# Design review: a nanobody against a polymerase nucleotidyl transferase domain

Target, a polymerase nucleotidyl transferase domain-containing protein from an Acidobacteriota bacterium: MSGRQKYFQLNHEYPLFDEVGSIVAKTIGVVLQIAKSLKKLEGVQEAYLYGSFARNQQDSASDIDVLVVGNPKGGALAEEMRKLERRLGREINYTVLAPKEFESRRARKDAFLENVWHNKRVSLVGAA

Starting nanobody, numbered sequentially along the chain: QVQLVESGGGLAQAGGSLRLSCAASGRTFSIRTTAWFRQPPGKEREFVAAGSWRRGSPYYADSVKGRFTISRDNAKNTVYLQMNSLKPEDTAVYYCAASEAQFYSSPEQVLYWGQGTQVTVSS

Folding the sequences together gives this model.
Amino acid sequence: MSGRQKYFQLNHEYPLFDEVGSIVAKTIGVVLQIAKSLKKLEGVQEAYLYGSFARNQQDSASDIDVLVVGNPKGGALAEEMRKLERRLGREINYTVLAPKEFESRRARKDAFLENVWHNKRVSLVGAA
Amino acid sequence: QVQLVESGGGLAQAGGSLRLSCAASGRTFSIRTTAWFRQPPGKEREFVAAGSWRRGSPYYADSVKGRFTISRDNAKNTVYLQMNSLKPEDTAVYYCAASEAQFYSSPEQVLYWGQGTQVTVSS
């Protein structure tokens, strides 16, 4: 009887901790790669990771959700995001708001931005 | 590599309705969002509405919210803008736009523009 319970505890500790550690490491790698790419672009004032990746709740099918605040050239941004998608093996859903639009929506408590700000998010560029 | 062709513009009376269409062709697989912009006489091009080809609710400029509805027919690769309760200030050239971004409202984010369709609303 004790061997079965020790076996159960061992499986809980090793597989669960390894899987959680792997998920966190993949999230850190995603953050670093996206931040590096966005910092190459002119016009990106702030950028954030949000959604399942920011919460470390992603699965094999999860898209990466990114908010970009600024006025980058759309062609340059699209090209960098496609490069990131190929490197990361995942689609990146990105939203681009000009700074004035971002401030305006924040002030009127836009539902999308309220959701981003009331859940975990990770800064990629700019404001801490 | 993506072509956008608008249709459905014309003359309307204040309070009337028009439905604009935007047919997309070419390499459309990378397009995430189709949007409508408009350029009123003597003014800069301004955002009207955006609809995602994926998940997400459509988004509308405050000036058209409640009057305009964006929709999509995936089988026809066509996006529509239903314009109800038209006002003279809705007079503009309306442009279909496409981008790989999930959302945008700045013209600078547009990768492909249509040629535009004139909408004129008389009092």

All structures and binding outcomes here are predictions from modelled interfaces, not measurements.

## CDR3 at Val96 and Ala78

Round 1 changed the binder's glutamine 109 to histidine. The glutamine had hydrogen-bonded to the target's Pro72 backbone and rested against Val96. In our computational screen, the mutation was predicted to weaken binding, and it was dropped. Histidine bonded to the target's Gly70 backbone instead and lay against Asn71, Val96, Leu97 and Ala98, while binder Gln102 lost contact with target Asn93. That loss may have mattered, but the contacts did not clearly explain the result.

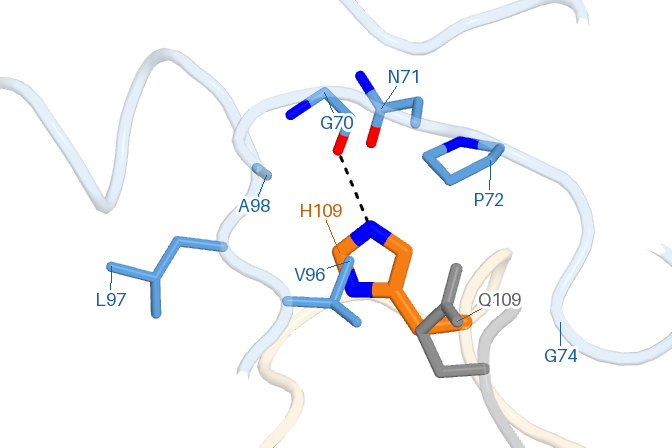
Glutamine 109 to histidine near target Gly70, Pro72 and Val96, with the old side chain in gray, the new one in orange and target residues in blue. Only one of the repeated predictions is pictured each time, with dashes for its possible hydrogen bonds; the text counts only contacts that most of the models share.

Round 2 changed the binder's leucine 111 to glutamate, replacing a side chain that sat against target Ala78. Checked in silico, this looked like a major downgrade, and leucine stayed. The complex could no longer be modelled reliably. A carboxylate was probably a poor partner for alanine's small nonpolar surface.

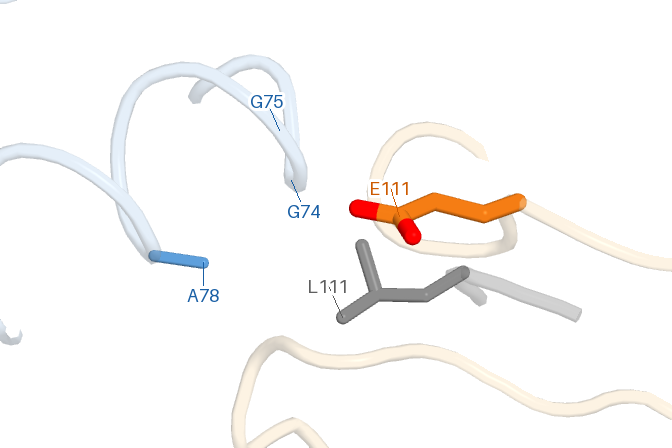
Leucine 111 to glutamate beside target Gly74, Gly75 and Ala78.

## The charged patch and neighboring strand

Round 3 changed the binder's arginine 32 to histidine, glutamate 100 to aspartate and phenylalanine 103 to leucine. Arg32, in CDR1, had formed salt bridges with target Glu85 and Glu91. Glu100 had touched target Ala78 and paired with Arg82. Phe103 had covered target Thr95, Leu97 and Arg105, with a backbone hydrogen bond to Val96.

Computationally, this binder compared very unfavorably with the running best and was discarded. It shifted on the target: aspartate kept the salt bridge, but histidine only grazed the surface and leucine made no lasting contact. No single mutation could be blamed.

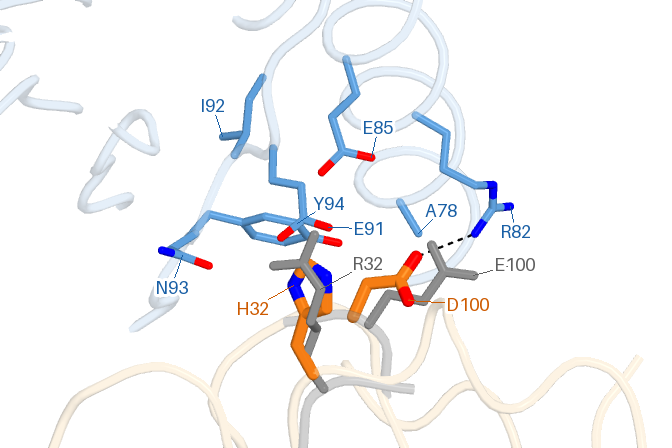
Glutamate 100 to aspartate and arginine 32 to histidine near target Arg82, Glu85 and Glu91.

Round 4 changed only the binder's phenylalanine 103 to glutamine, removing the ring from target Thr95, Leu97 and Arg105. The screen predicted stronger binding, and this became the running best. Glutamine kept the Thr95 contact and the backbone bond to Val96, although binder Tyr59 no longer rested against target Arg105. Fewer contacts did not explain the gain; a polar side chain may simply have suited the edge of this strand better.

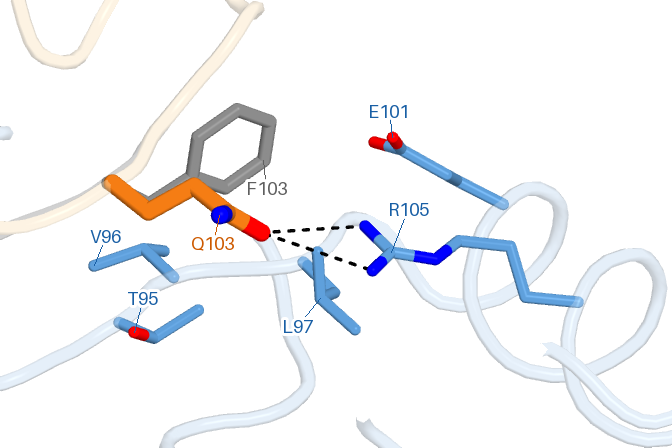
Phenylalanine 103 to glutamine beside target Thr95, Val96, Leu97 and Arg105.

Round 5 changed the binder's arginine 32 to glutamate. The arginine had bridged target Glu85 and Glu91 and hydrogen-bonded to Asn93. In silico, this looked like a severe downgrade, so it was rejected. Glutamate found no stable partner, probably because the acidic patch that attracted arginine repelled it.

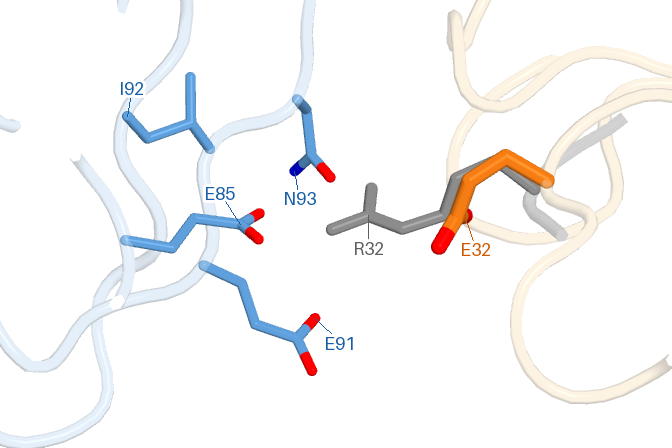
Arginine 32 to glutamate near target Glu85, Glu91 and Asn93.

Round 6 changed the binder's arginine 32 to glycine, glutamate 100 to isoleucine and glutamate 108 to glutamine. Arg32 had held the same target residues, Glu100 had paired with target Arg82, and Glu108 had bonded backbone to backbone with target Gly74.

Computed binding was far poorer than for the running best, and none was kept. Glycine lost contact, isoleucine lay against target Ala78 and Tyr94, and glutamine preserved the backbone bond. The salt bridges lost at two positions were the likeliest cause.

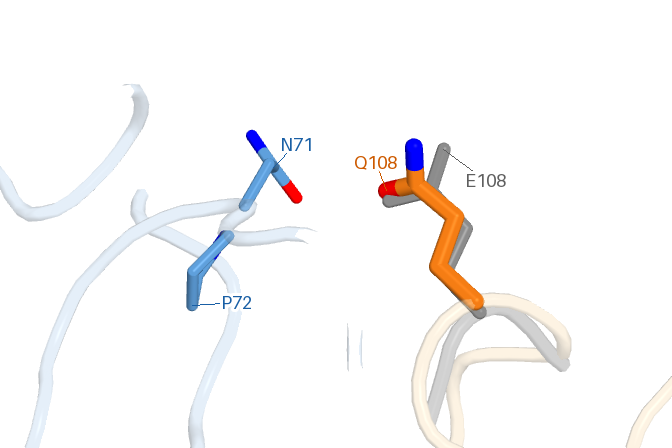
Glutamate 108 to glutamine near target Asn71 and Pro72.

## CDR3 between Ala78 and Arg105

Round 7 changed the binder's leucine 111 to tyrosine, again at the contact with target Ala78. The screen predicted much weaker binding, and leucine was retained. No dependable binding arrangement emerged. As with glutamate, a polar tip may have been unwelcome here, and the ring added bulk.

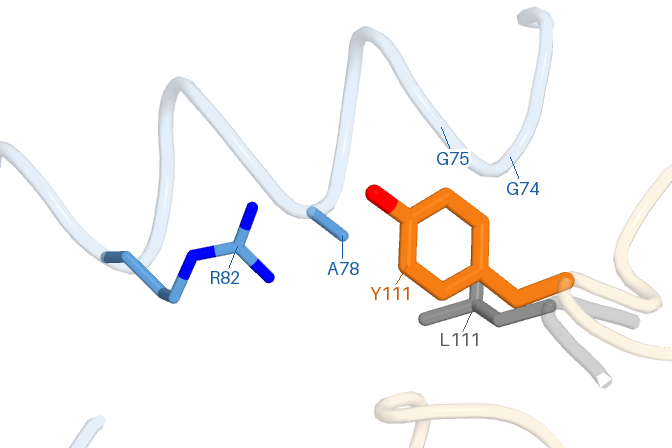
Leucine 111 to tyrosine near target Gly75, Ala78 and Arg82.

Round 8 changed the binder's tyrosine 104 to phenylalanine, serine 105 to tyrosine and glutamine 109 to histidine. On the target, Tyr104 had only brushed Val96, Ser105 had hydrogen-bonded to Glu101, and Gln109 had contacted Pro72 and Val96. Checked in silico, the combination looked like an upgrade, and all three mutations entered the running best.

Phe104 remained marginal, while Tyr105 spread across target Leu97, Glu101 and Arg105. His109 bonded to the target's Gly70 backbone and lay along Val96, Leu97 and Ala98. Binder Arg55 also gained a salt bridge to target Asp63, and binder Gln103 a backbone bond to target Tyr94. Broader coverage plausibly helped, but because histidine alone had scored worse in round 1, its value seemed to depend on its neighbors.

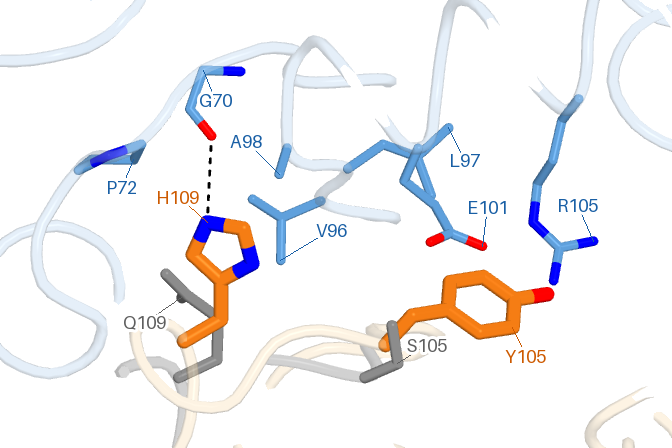
Glutamine 109 to histidine and serine 105 to tyrosine near target Gly70, Leu97, Glu101 and Arg105.

## The acidic patch and the CDR3 strand contacts

Round 9 changed the binder's arginine 32 to histidine, arginine 54 to asparagine and phenylalanine 104 to leucine. Arg32 had engaged target Glu85, Glu91, Asn93 and the Ile92 backbone. Arg54, in CDR2, had also paired with Glu91, and Phe104 had skimmed target Val96.

Computationally, this binder fell far below the running best and was set aside. Its placement on the target became uncertain. Removing both positive partners of Glu91 was a plausible cause, though the mutations were not separated.

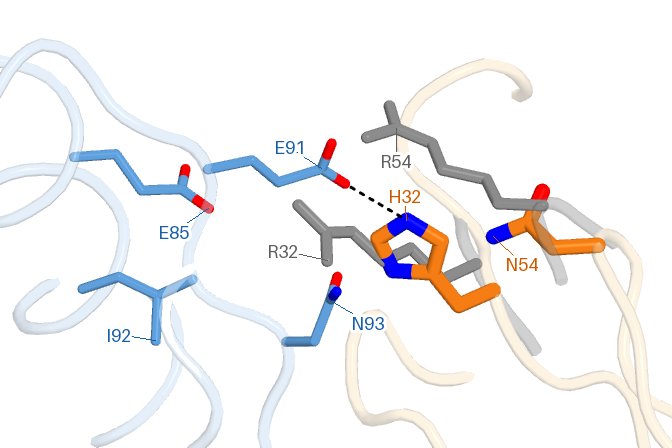
Arginine 32 to histidine and arginine 54 to asparagine near target Glu85, Glu91 and Asn93.

Round 10 changed the binder's histidine 109 to asparagine. Histidine had bonded to target Gly70 and lain along Val96, Leu97 and Ala98. The screen predicted sharply weaker binding, so histidine stayed. Asparagine kept only the Val96 contact, and binder Arg55 lost its bridge to target Asp63. Smaller than either histidine or the original glutamine, it probably could not reach the target's backbone.

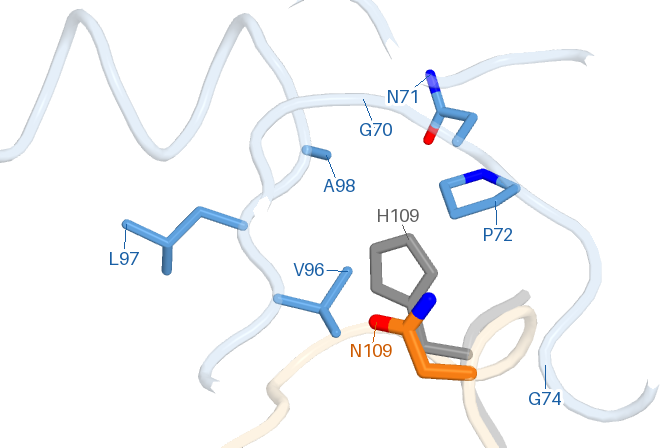
Histidine 109 to asparagine near target Gly70, Val96, Leu97 and Ala98.

## CDR1 at Glu85 and Glu91

Round 11 changed the binder's serine 30 to arginine, at a position with no persistent target contact. In silico, this looked like an upgrade, and it joined the running best. Arg30 formed a salt bridge with target Glu85 and lay against Arg82 despite their matching charges. Binder Arg32 released target Glu85 and the Ile92 backbone, and binder Glu100 lost contact with target Ala78. The gain may have come from sharing the acidic patch among more arginines.

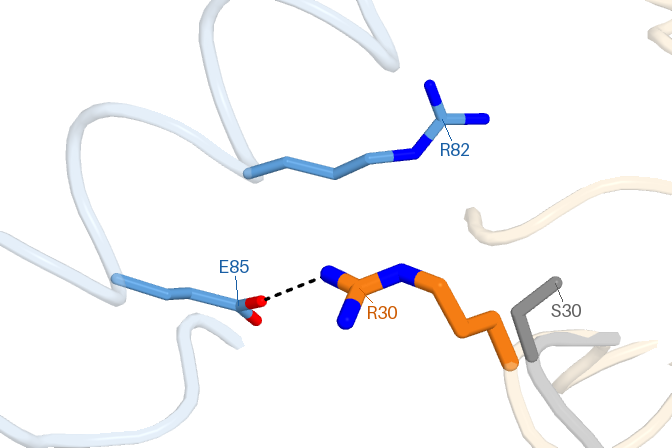
Serine 30 to arginine beside target Arg82 and Glu85.

Round 12 changed the binder's arginine 32 to leucine. By then the arginine bridged target Asp63 and Glu91 and still bonded to Asn93. Computed binding compared very poorly with the running best, and arginine was kept. Leucine made no lasting contact, and binder Arg30 also lost target Arg82 and Glu85. This suggested that Arg32 positioned its neighbor as well as supplying charge.

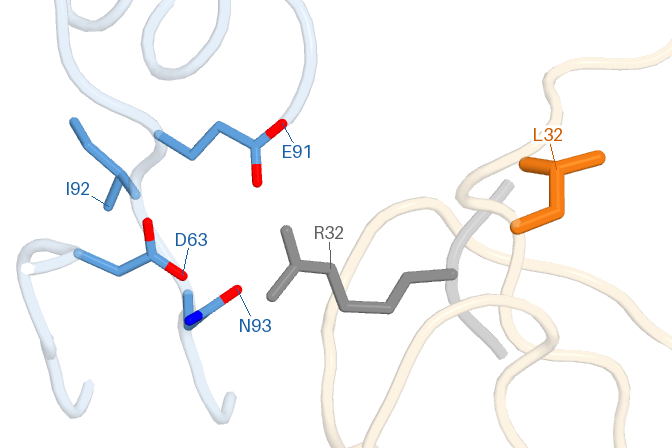
Arginine 32 to leucine near target Asp63, Glu91 and Asn93.

## The CDR3 flanks and CDR2

Round 13 changed the binder's leucine 111 to phenylalanine, opposite target Ala78. The screen predicted weaker binding, and the mutation was dropped. The ring touched target Gly75 as well as Ala78, and binder Glu100 regained Ala78, so lost contacts were not the explanation. Phenylalanine cost less than glutamate or tyrosine had in earlier backgrounds, consistent with a nonpolar site that suited leucine's shape best.

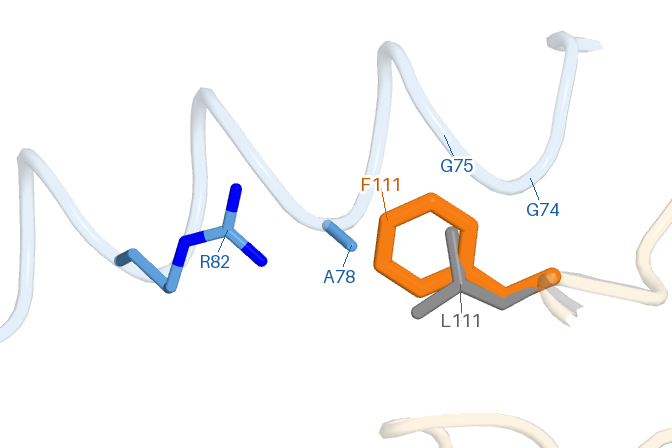
Leucine 111 to phenylalanine beside target Gly75 and Ala78.

Round 14 changed the binder's serine 106 to glutamate. Serine had made only glancing contact with target Ala98. Checked in silico, this looked like a downgrade and was not adopted. Glutamate settled against Ala98 but brought its charge near target Glu101, which binder Tyr105 stopped touching. Repulsion probably outweighed the closer fit.

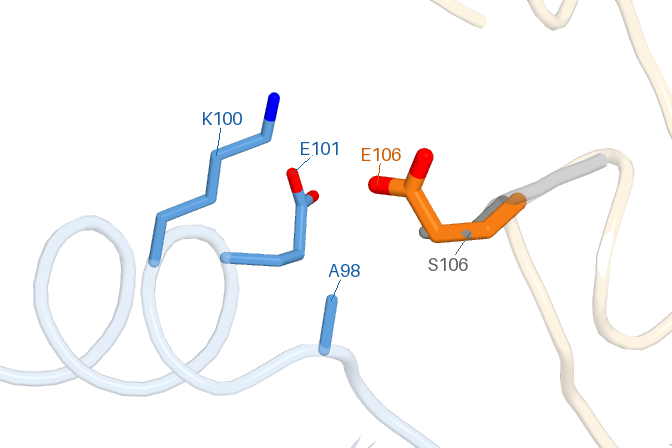
Serine 106 to glutamate near target Ala98, Lys100 and Glu101.

Round 15 changed the binder's tyrosine 105 to glycine. The ring had covered target Leu97, Glu101 and Arg105, also hydrogen-bonding to that arginine. Computationally, this binder compared unfavorably with the running best, so tyrosine remained. Glycine only brushed target Val96 and Glu101, and a new hydrogen bond from binder Gln103 to target Arg105 apparently could not replace the ring.

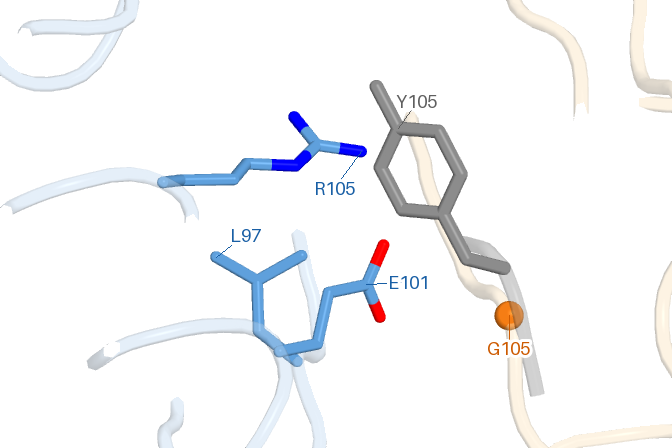
Tyrosine 105 to glycine near target Leu97, Glu101 and Arg105.

Round 16 changed the binder's arginine 55 to histidine, at a CDR2 position that no longer held a stable target contact. The screen predicted essentially unchanged binding, and the running best stood. Histidine found no lasting partner either, suggesting that this position contributed little.

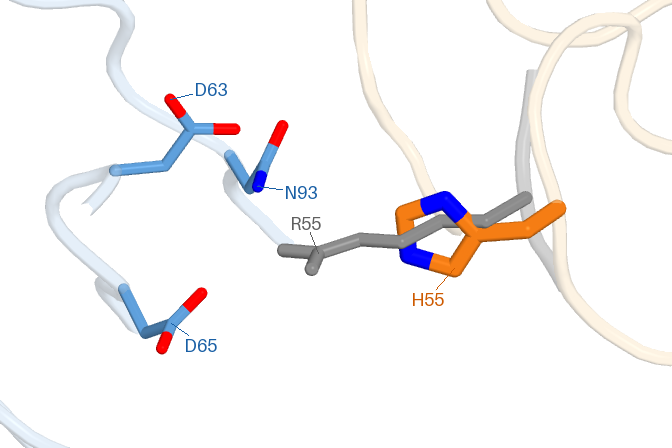
Arginine 55 to histidine near target Asp63, Asp65 and Asn93.

## The whole interface

The best design came from round 11 and carried Arg30, Gln103, Phe104, Tyr105 and His109. It was predicted to bind far better than the starting nanobody, with a confidently modelled interface.

Final sequence: QVQLVESGGGLAQAGGSLRLSCAASGRTFRIRTTAWFRQPPGKEREFVAAGSWRRGSPYYADSVKGRFTISRDNAKNTVYLQMNSLKPEDTAVYYCAASEAQQFYSPEHVLYWGQGTQVTVSS

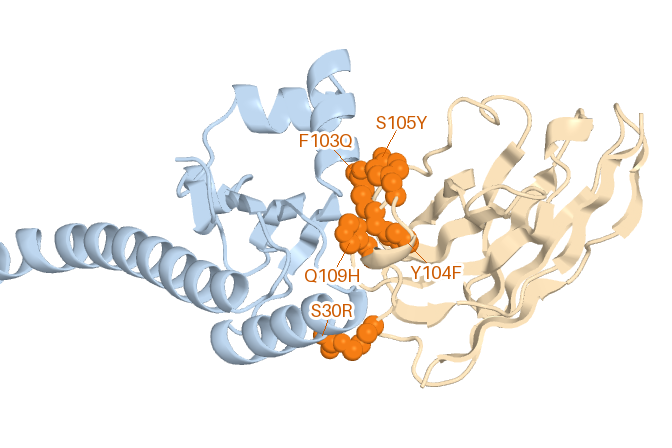
The final complex, with the target in pale blue, the binder in pale orange and side chains that differ from the start as orange spheres.

The predictions favored long, positive side chains facing the target's Asp63, Glu85 and Glu91, supplied by binder Arg30, Arg32 and Arg54. Every design that replaced Arg32 fared far worse. Binder Glu100 supplied the opposite charge for target Arg82, though neither it nor Arg54 was tested alone.

Along the target's strand, the modelled interface relied on backbone bonds from binder Gln102 and Gln103 to Tyr94 and Val96, with glutamine preferred over phenylalanine at 103. Binder Ala101 rested against target Tyr94, and binder Glu108 held the target's Gly74 backbone. The predictions also favored tyrosine at binder position 105 to cover target Leu97, Glu101 and Arg105, histidine at 109 alongside Phe104 and Tyr105, and leucine at 111 against target Ala78. They disfavored uncharged or acidic residues at binder position 32, an acid at 106, small side chains at 105 or 109, and charged or aromatic replacements at 111.